# Mutational analysis of a minibinder against a PqqD family protein

The target is a PqqD family protein from a Xanthomonadales bacterium.

Target sequence: MNEAASTPLDTAWQLDPGVRFRRILDEAVVIHQERAETLVLNDTGVSFLELCDGRRTVGEIAGLMARDFDTTVEQLAPDLLQFADQLHREGIVAQAQGSST

Starting binder sequence: SSFELSEDNEEFVEKFREFVEESGGDLREILEFLNEYEDEVDRLWKEVRKQYEIAGDDEYVQELYNMVLAMLTVMILFDN

Here is the predicted structure of the unmutated complex.
């Protein structure tokens, strides 16, 4: 069965329930409680993570952030997709509804 | 190490270390202290994080980084 119902930009991410974070100006400290792991995110990373509410798609987040970071969606979206995949592999975010199965 | 904290941050670090000793490391008391002094923790983080990027292999800088990261970890994990 060929699957073409959604694209990576249509994925909505949300924080894993075991993850908490604190923004400190242009950085954030992120803790995964179950893994006892700590990450420090830069401005782009914390801005993305704050917008991950399980409703906004990566494409919508790219649109919101492109204005704030004086860039285009076309330039930003590939970086956000790669970053979201990395956060997912690290257990920081999980896919919300809207992915194809 | 040639790096020295600003006067305000050095005073806060000294206050924190004394508090931890006096409390016997009681997590609830430490959390209450850190929540009362959130602005000071953030100020300390900004200075130490900046220095960590410059000289992160310096033993004193690493001690400060680990300390303020531990403060933030307690606040993040146990903040309601």
């Amino acid at each position: 069965m060929n699957e073409a119902a959604s694209t990576p930009l249509d994925t909505a991410w949300q924080l894993d329930p075991g993850v908490r974070f604190r923004r400190i100006l242009d950085e954030a400290v992120v803790i995964h409680q179950e893994r006892a792991e700590t990450l420090v995110l830069n401005d782009t990373g914390v801005s993305f993570l704050e917008l991950c509410d399980g409703r906004r798609t990566v494409g919508e987040i790219a649109g919101l952030m492109a204005r704030d970071f004086d860039t285009t969606v076309e330039q930003l979206a590939p970086d956000l997709l790669q970053f979201a995949d990395q956060l997912h592999r690290e257990g920081i975010v999980a896919q919300a509804q809207g992915s194809s199965t | 190490s040639s790096f020295e904290l600003s006067e305000d941050n050095e005073e806060f670090v000294e206050k924190f270390r004394e508090f931890v000793e006096e409390s016997g490391g009681d997590l609830r008391e430490i959390l209450e202290f850190l929540n009362e002094y959130e602005d000071e923790v953030d100020r300390l983080w900004k200075e130490v994080r900046k220095q960590y990027e410059i000289a992160g292999d310096d033993e004193y800088v690493q001690e400060l980084y680990n300390m303020v990261l531990a403060m933030l970890t307690v606040m993040i994990l146990f903040d309601n």

Every structure and effect reported here rests on computational prediction, not measurement.

## 1. E38S+R49E+I76P

For the E38S+R49E+I76P mutant, predicted affinity falls sharply relative to the starting binder, which remains the parent sequence. In the parent, binder I76 on helix 3 rests against target R20, R22, V29 and I31. On helix 2, R49 forms a salt bridge with target E27, and E38 grazes target R22. The mutant cannot be placed reliably. Proline may distort helix 3 and E49 may repel target E27, but their effects cannot be separated.

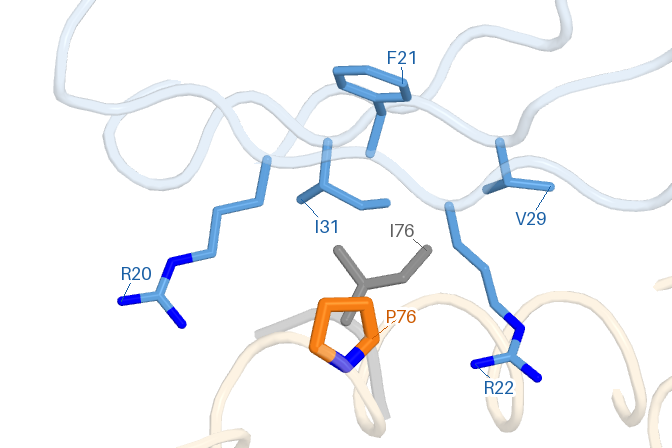
I76P near target R20, F21, R22, V29 and I31 (blue), with the old side chain gray, the new one orange and the mutant overlaid on the parent's pose. These views use one predicted model apiece and draw its polar contacts as dashes; the description keeps to bonds found in a majority of the models.

## 2. D42E+F78M

The predicted effect of D42E+F78M on binding is favorable, and this mutant becomes the parent sequence. Binder position 42, on helix 2, keeps its contact with target I24 but loses a salt bridge to target R22. Binder L77 trades a backbone hydrogen bond to target R20 for packing, while position 78 makes no lasting contact in either form. These changes do not readily explain the gain.

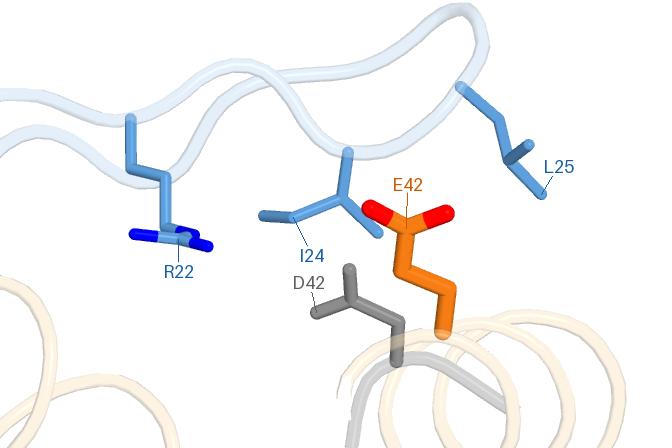
D42E beside target R22, I24 and L25.

## 3. E42L+I76A

E42L+I76A greatly weakens predicted affinity and is not retained. In the parent, binder E42 touches target I24, while I76 lies against target R20, R22, V29 and I31, with a backbone hydrogen bond to R20. No dependable binding arrangement emerges for the mutant. Alanine probably leaves much of that patch uncovered, although E42L may contribute.

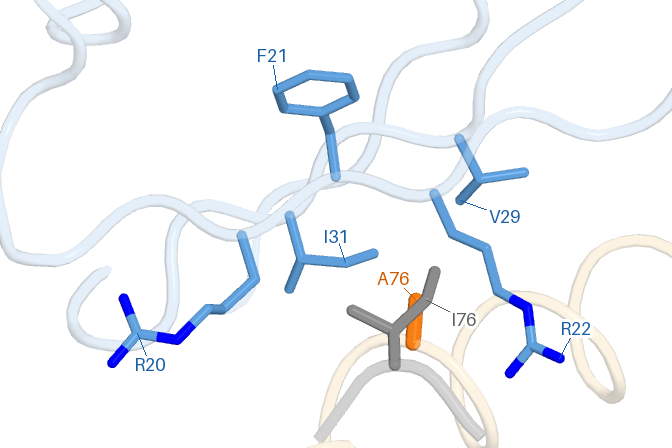
I76A among target R20, F21, R22, V29 and I31.

## 4. E42K+R49E+L72I

What E42K+R49E+L72I does to modelled binding is weaken it severely, so the parent sequence stands. Binder E42 and L72 normally meet target I24, and R49 pairs with target E27 while touching target V40. The mutant's contacts are uncertain. Both mutants containing R49E fare badly, consistent with repulsion from target E27, though neither isolates that mutation.

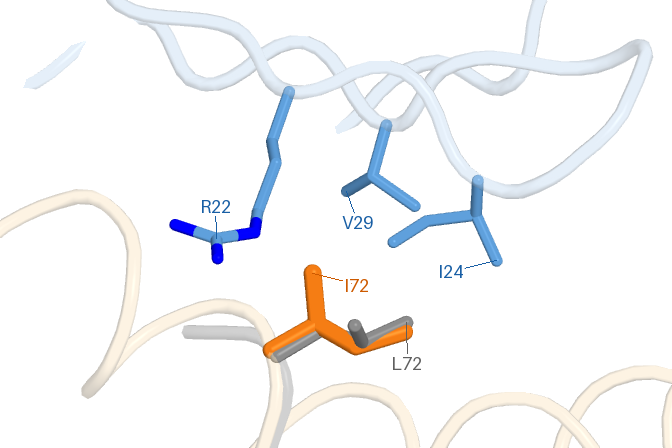
L72I beside target R22, I24 and V29.

## 5. E53R+L72V

E53R+L72V is predicted to leave the binder better able to bind, and both mutations are carried forward. On helix 2, R53 forms a salt bridge with target E27, where glutamate had no stable contact. On helix 3, the smaller V72 meets target V29 instead of I24. Binder E42 also gains target L25 and binder M75 gains target R22, while L77 leaves target R20. Charge complementarity is a plausible cause, but so is the repacking.

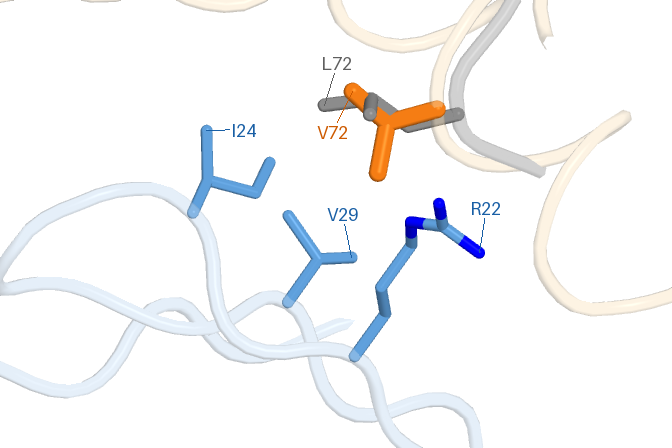
L72V beside target R22, I24 and V29.

## 6. N35E+D39K

For N35E+D39K, computed affinity falls far below that of the parent sequence, which is kept. Both positions lie on binder helix 2, where N35 only brushes target R22 and D39 has no persistent partner. The mutant has no reliable placement, and such sparse original contacts do not explain so large a loss.

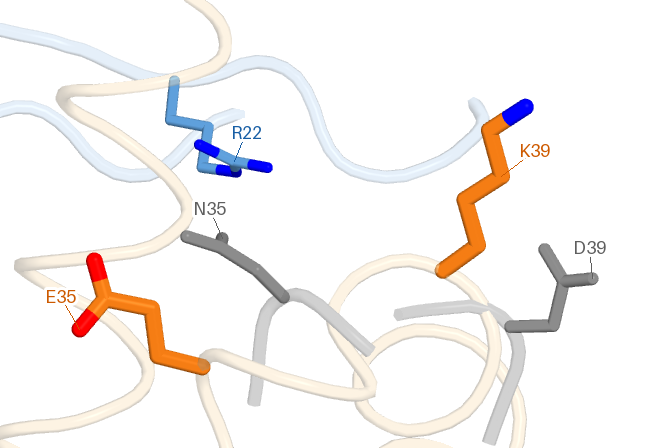
N35E+D39K near target R22, with the mutant overlaid on the parent's pose.

## 7. W45Y+T73W

The predicted effect of W45Y+T73W is strongly unfavorable, and the pair is discarded. Binder W45, on helix 2, covers target I24, V29 and V40 and hydrogen bonds to target E27. Tyrosine keeps that bond and adds packing against E27, but no longer reaches V40. On helix 3, W73 retains threonine's contact with target I31 and adds target A36 and T38, hydrogen bonding to the latter. Binder E42, L69 and D79 lose contact with target L25, T38 and R22, respectively. The new contacts apparently fail to offset the losses, and either mutation could be responsible.

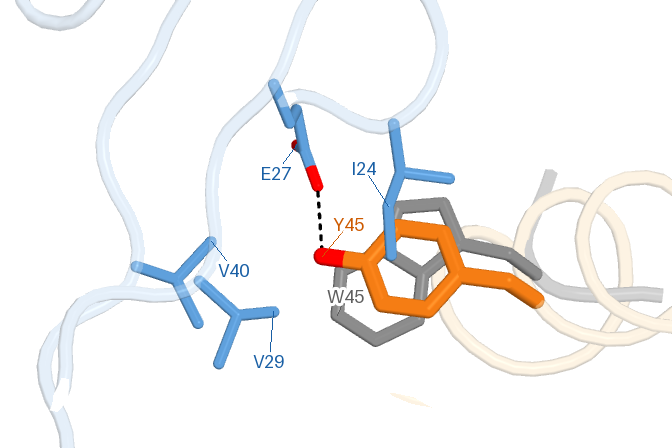
W45Y among target I24, E27, V29 and V40.

## 8. E11K+R53H

E11K+R53H weakens predicted affinity, leaving the parent sequence in place. Binder position 11, on helix 1, has no sustained contact before or after, whereas H53 loses arginine's salt bridge to target E27. Histidine is shorter and mostly uncharged at neutral pH, making the missing bridge the likelier cause.

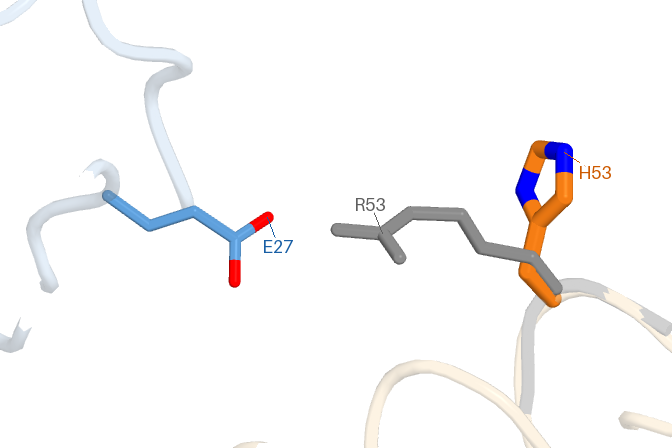
R53H near target E27.

## 9. L31A+N66R+T73I

What L31A+N66R+T73I does to modelled binding is strengthen it, and all three mutations enter the parent sequence. Binder positions 31 and 66 make no consistent target contact in either form. I73 meets target I31 as threonine did, but with a wholly nonpolar side chain that may suit it better. Binder W45 gains packing against target E27, while R49, L77 and D79 lose contact with target V40, Q33 and R22, respectively. No single mutation can be credited.

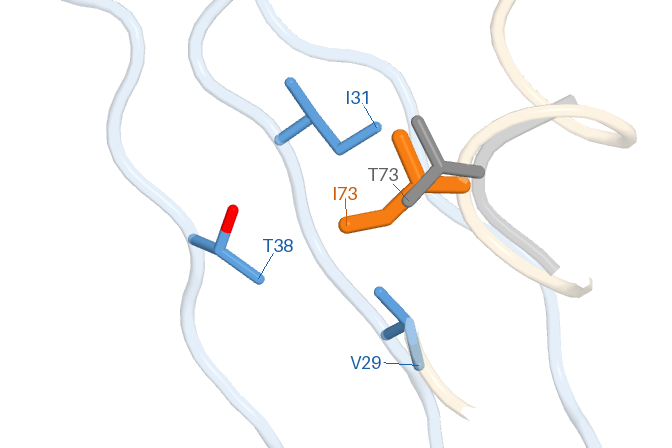
T73I beside target V29, I31 and T38.

## 10. W45H+R49N

W45H+R49N is expected to leave the binder much less able to bind, and is not kept. In the parent, binder W45 spans target I24, E27, V29 and V40, and both W45 and R49 make polar bonds to E27. The mutant's position on the target is unresolved. Histidine offers less nonpolar surface and asparagine has no charge, so packing and electrostatics probably both suffer.

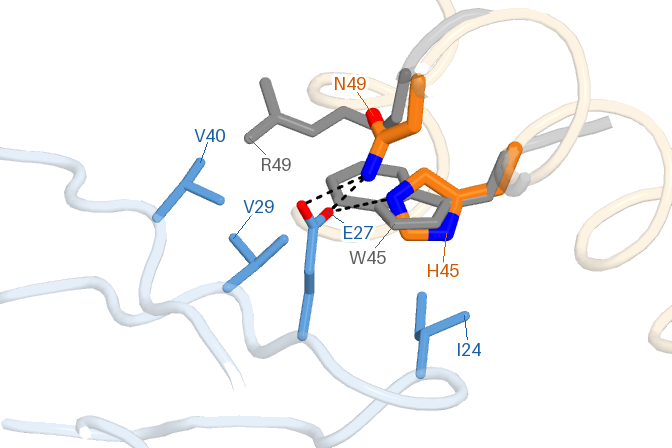
W45H+R49N among target I24, E27, V29 and V40.

## 11. E38P+E42M+R49M

For E38P+E42M+R49M, predicted affinity falls, and the parent sequence is unchanged. Binder P38 loses glutamate's salt bridge to target R22, M42 keeps target L25 but loses I24, and M49 only skims target E27. Removing the ionic pairs at positions 38 and 49 could explain the decline, and proline may also strain helix 2.

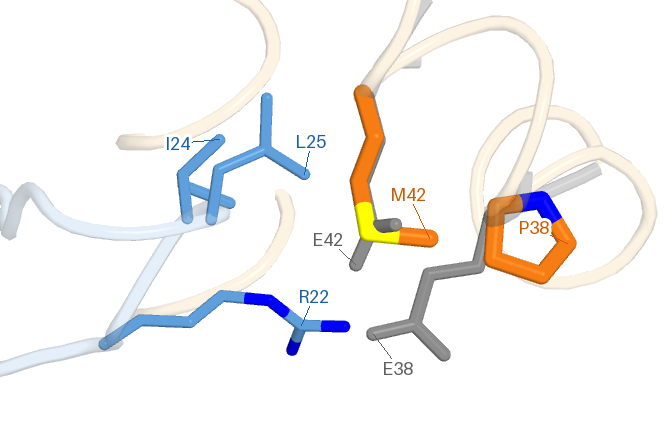
E38P+E42M near target R22, I24 and L25.

## 12. V41G+W45V

The computed effect of V41G+W45V on binding is highly unfavorable, so neither mutation is retained. Binder V41 has only marginal contact with target I24, whereas W45 covers target I24, E27, V29 and V40. No trustworthy complex is obtained. Valine lacks tryptophan's reach and side-chain hydrogen bond donor, and glycine may loosen the helix.

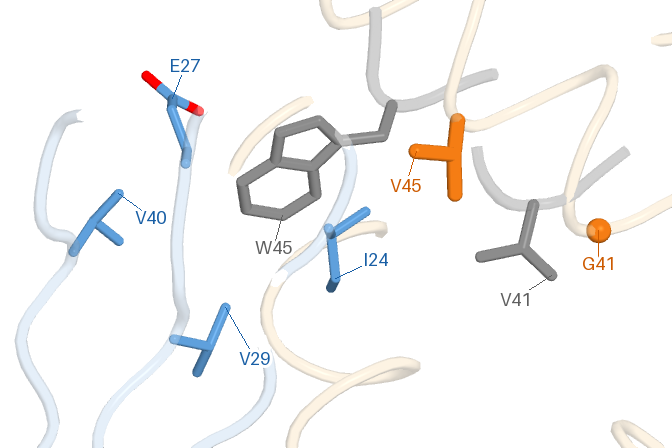
V41G+W45V near target I24, E27, V29 and V40.

## 13. W45I+R49H

W45I+R49H sharply weakens predicted affinity and is set aside. The mutant, which cannot be confidently positioned, lacks the indole covering target I24, V29 and V40 and an arginine paired with target E27. Together with the earlier replacements, this suggests that hydrophobicity alone is insufficient at binder position 45, although each came with another mutation.

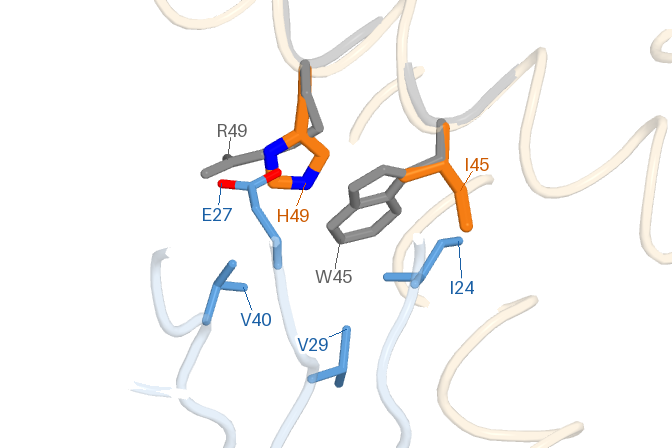
W45I+R49H near target I24, E27, V29 and V40, with the mutant overlaid on the parent's pose.

## 14. L69W+I76Y

What L69W+I76Y does to predicted binding is weaken it greatly, so the parent sequence stays. On binder helix 3, L69 meets target V29, and I76 nestles against target R20, F21, R22, V29 and I31. The new contacts cannot be established, but the bulky aromatic rings may keep the helix from seating against these strands.

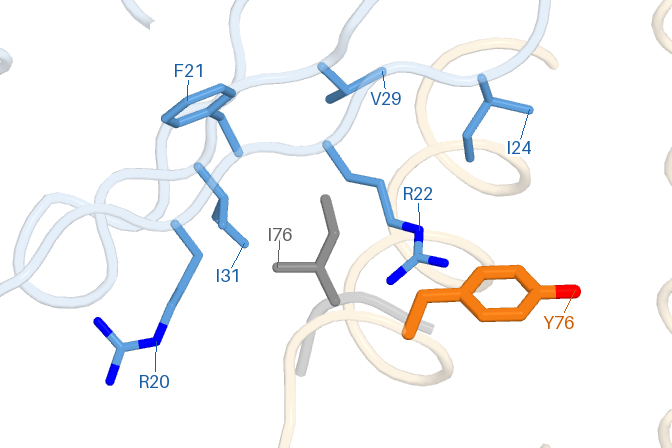
I76Y among target R20, F21, R22, I24, V29 and I31.

## 15. E42M+M75Q

E42M+M75Q is predicted to leave the binder about as able to bind as before, and is not adopted. Binder M42 preserves contact with target I24 and L25, Q75 still lies against target R22, and binder V72 now reaches R22 too. Positions 42 and 75 seem to supply packing that long side chains of differing polarity can provide.

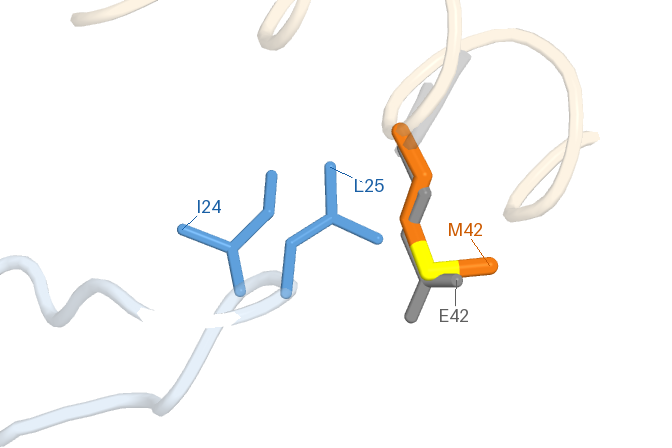
E42M beside target I24 and L25.

## 16. V72I+I73V

For V72I+I73V, computed affinity stays roughly level, and the parent sequence is retained. Binder I72 keeps target V29 and adds I24, while V73 trades firm contact with target I31 for glancing contact with V29, I31 and T38. Binder L77 regains target Q33, but E42 and W45 lose packing against target I24 and E27, respectively. The gains and losses may cancel.

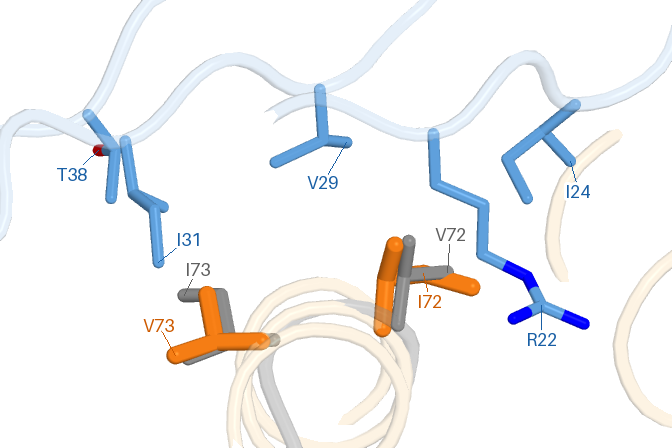
V72I+I73V near target R22, I24, V29, I31 and T38.

## 17. R53K+I73W

The predicted effect of R53K+I73W on binding is essentially null, and the parent sequence stands. Binder K53 maintains the salt bridge to target E27. W73 keeps target I31 and adds packing and a hydrogen bond with target T38. Binder L77 gains target Q33, while W45 loses packing against target E27. Tolerance of W73 here points to W45Y as the likelier liability in mutant 7, although the backgrounds differ.

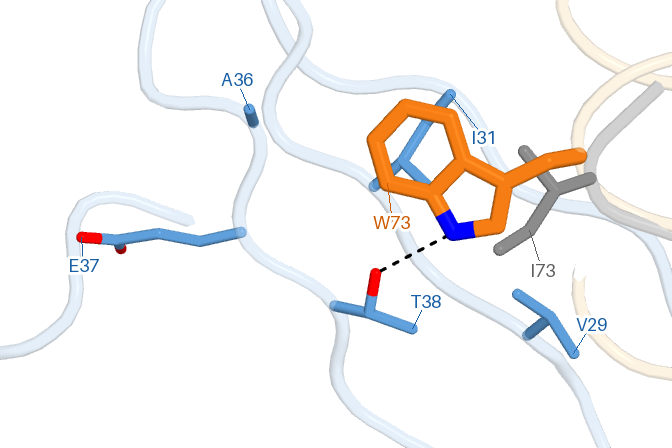
I73W among target V29, I31, A36, E37 and T38.

## The final design and what the predictions favor

The best design is mutant 9, which carries L31A+D42E+E53R+N66R+L72V+T73I+F78M. It is predicted to bind far better than the starting binder, with a confidently modelled interface.

Final binder sequence: SSFELSEDNEEFVEKFREFVEESGGDLREIAEFLNEYEDEVERLWKEVRKQYRIAGDDEYVQELYRMVLAMVIVMILMDN

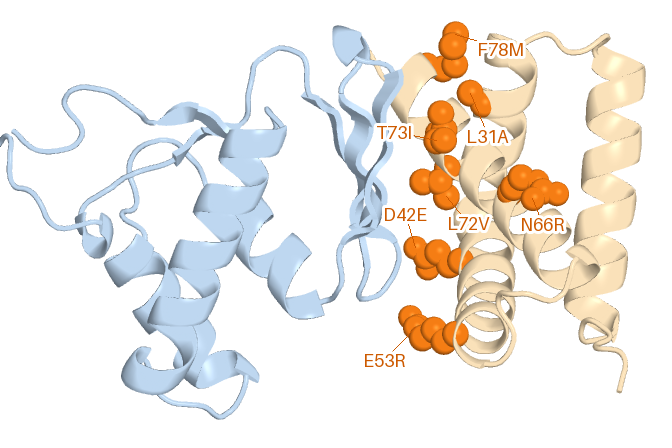
The final complex, with the target pale blue, the binder pale orange and side chains that differ from the start shown as orange spheres.

The predictions favor nonpolar packing against the target's strands, flanked by complementary charges, though individual preferences are inferred from combined mutations. The apparent anchors are binder W45, which covers target I24, V29 and V40 while hydrogen bonding to E27, and binder I76, which fits against target R20, F21, R22, V29 and I31. Target E27 is best matched by arginine at binder position 49 and arginine or lysine at 53. Target R22 takes a hydrogen bond from binder N35 and a salt bridge from binder E38.

Binder K46, L69 and L77 add packing against target L25, V29 and I31, respectively. Other supporting binder positions appear flexible, accepting glutamate or methionine at 42, valine or isoleucine at 72, isoleucine, valine or tryptophan at 73, and methionine or glutamine at 75. The predictions disfavor mutants that replace either anchor, remove the positive charges facing target E27, combine N35E with D39K, or put proline or glycine into the contacting helices.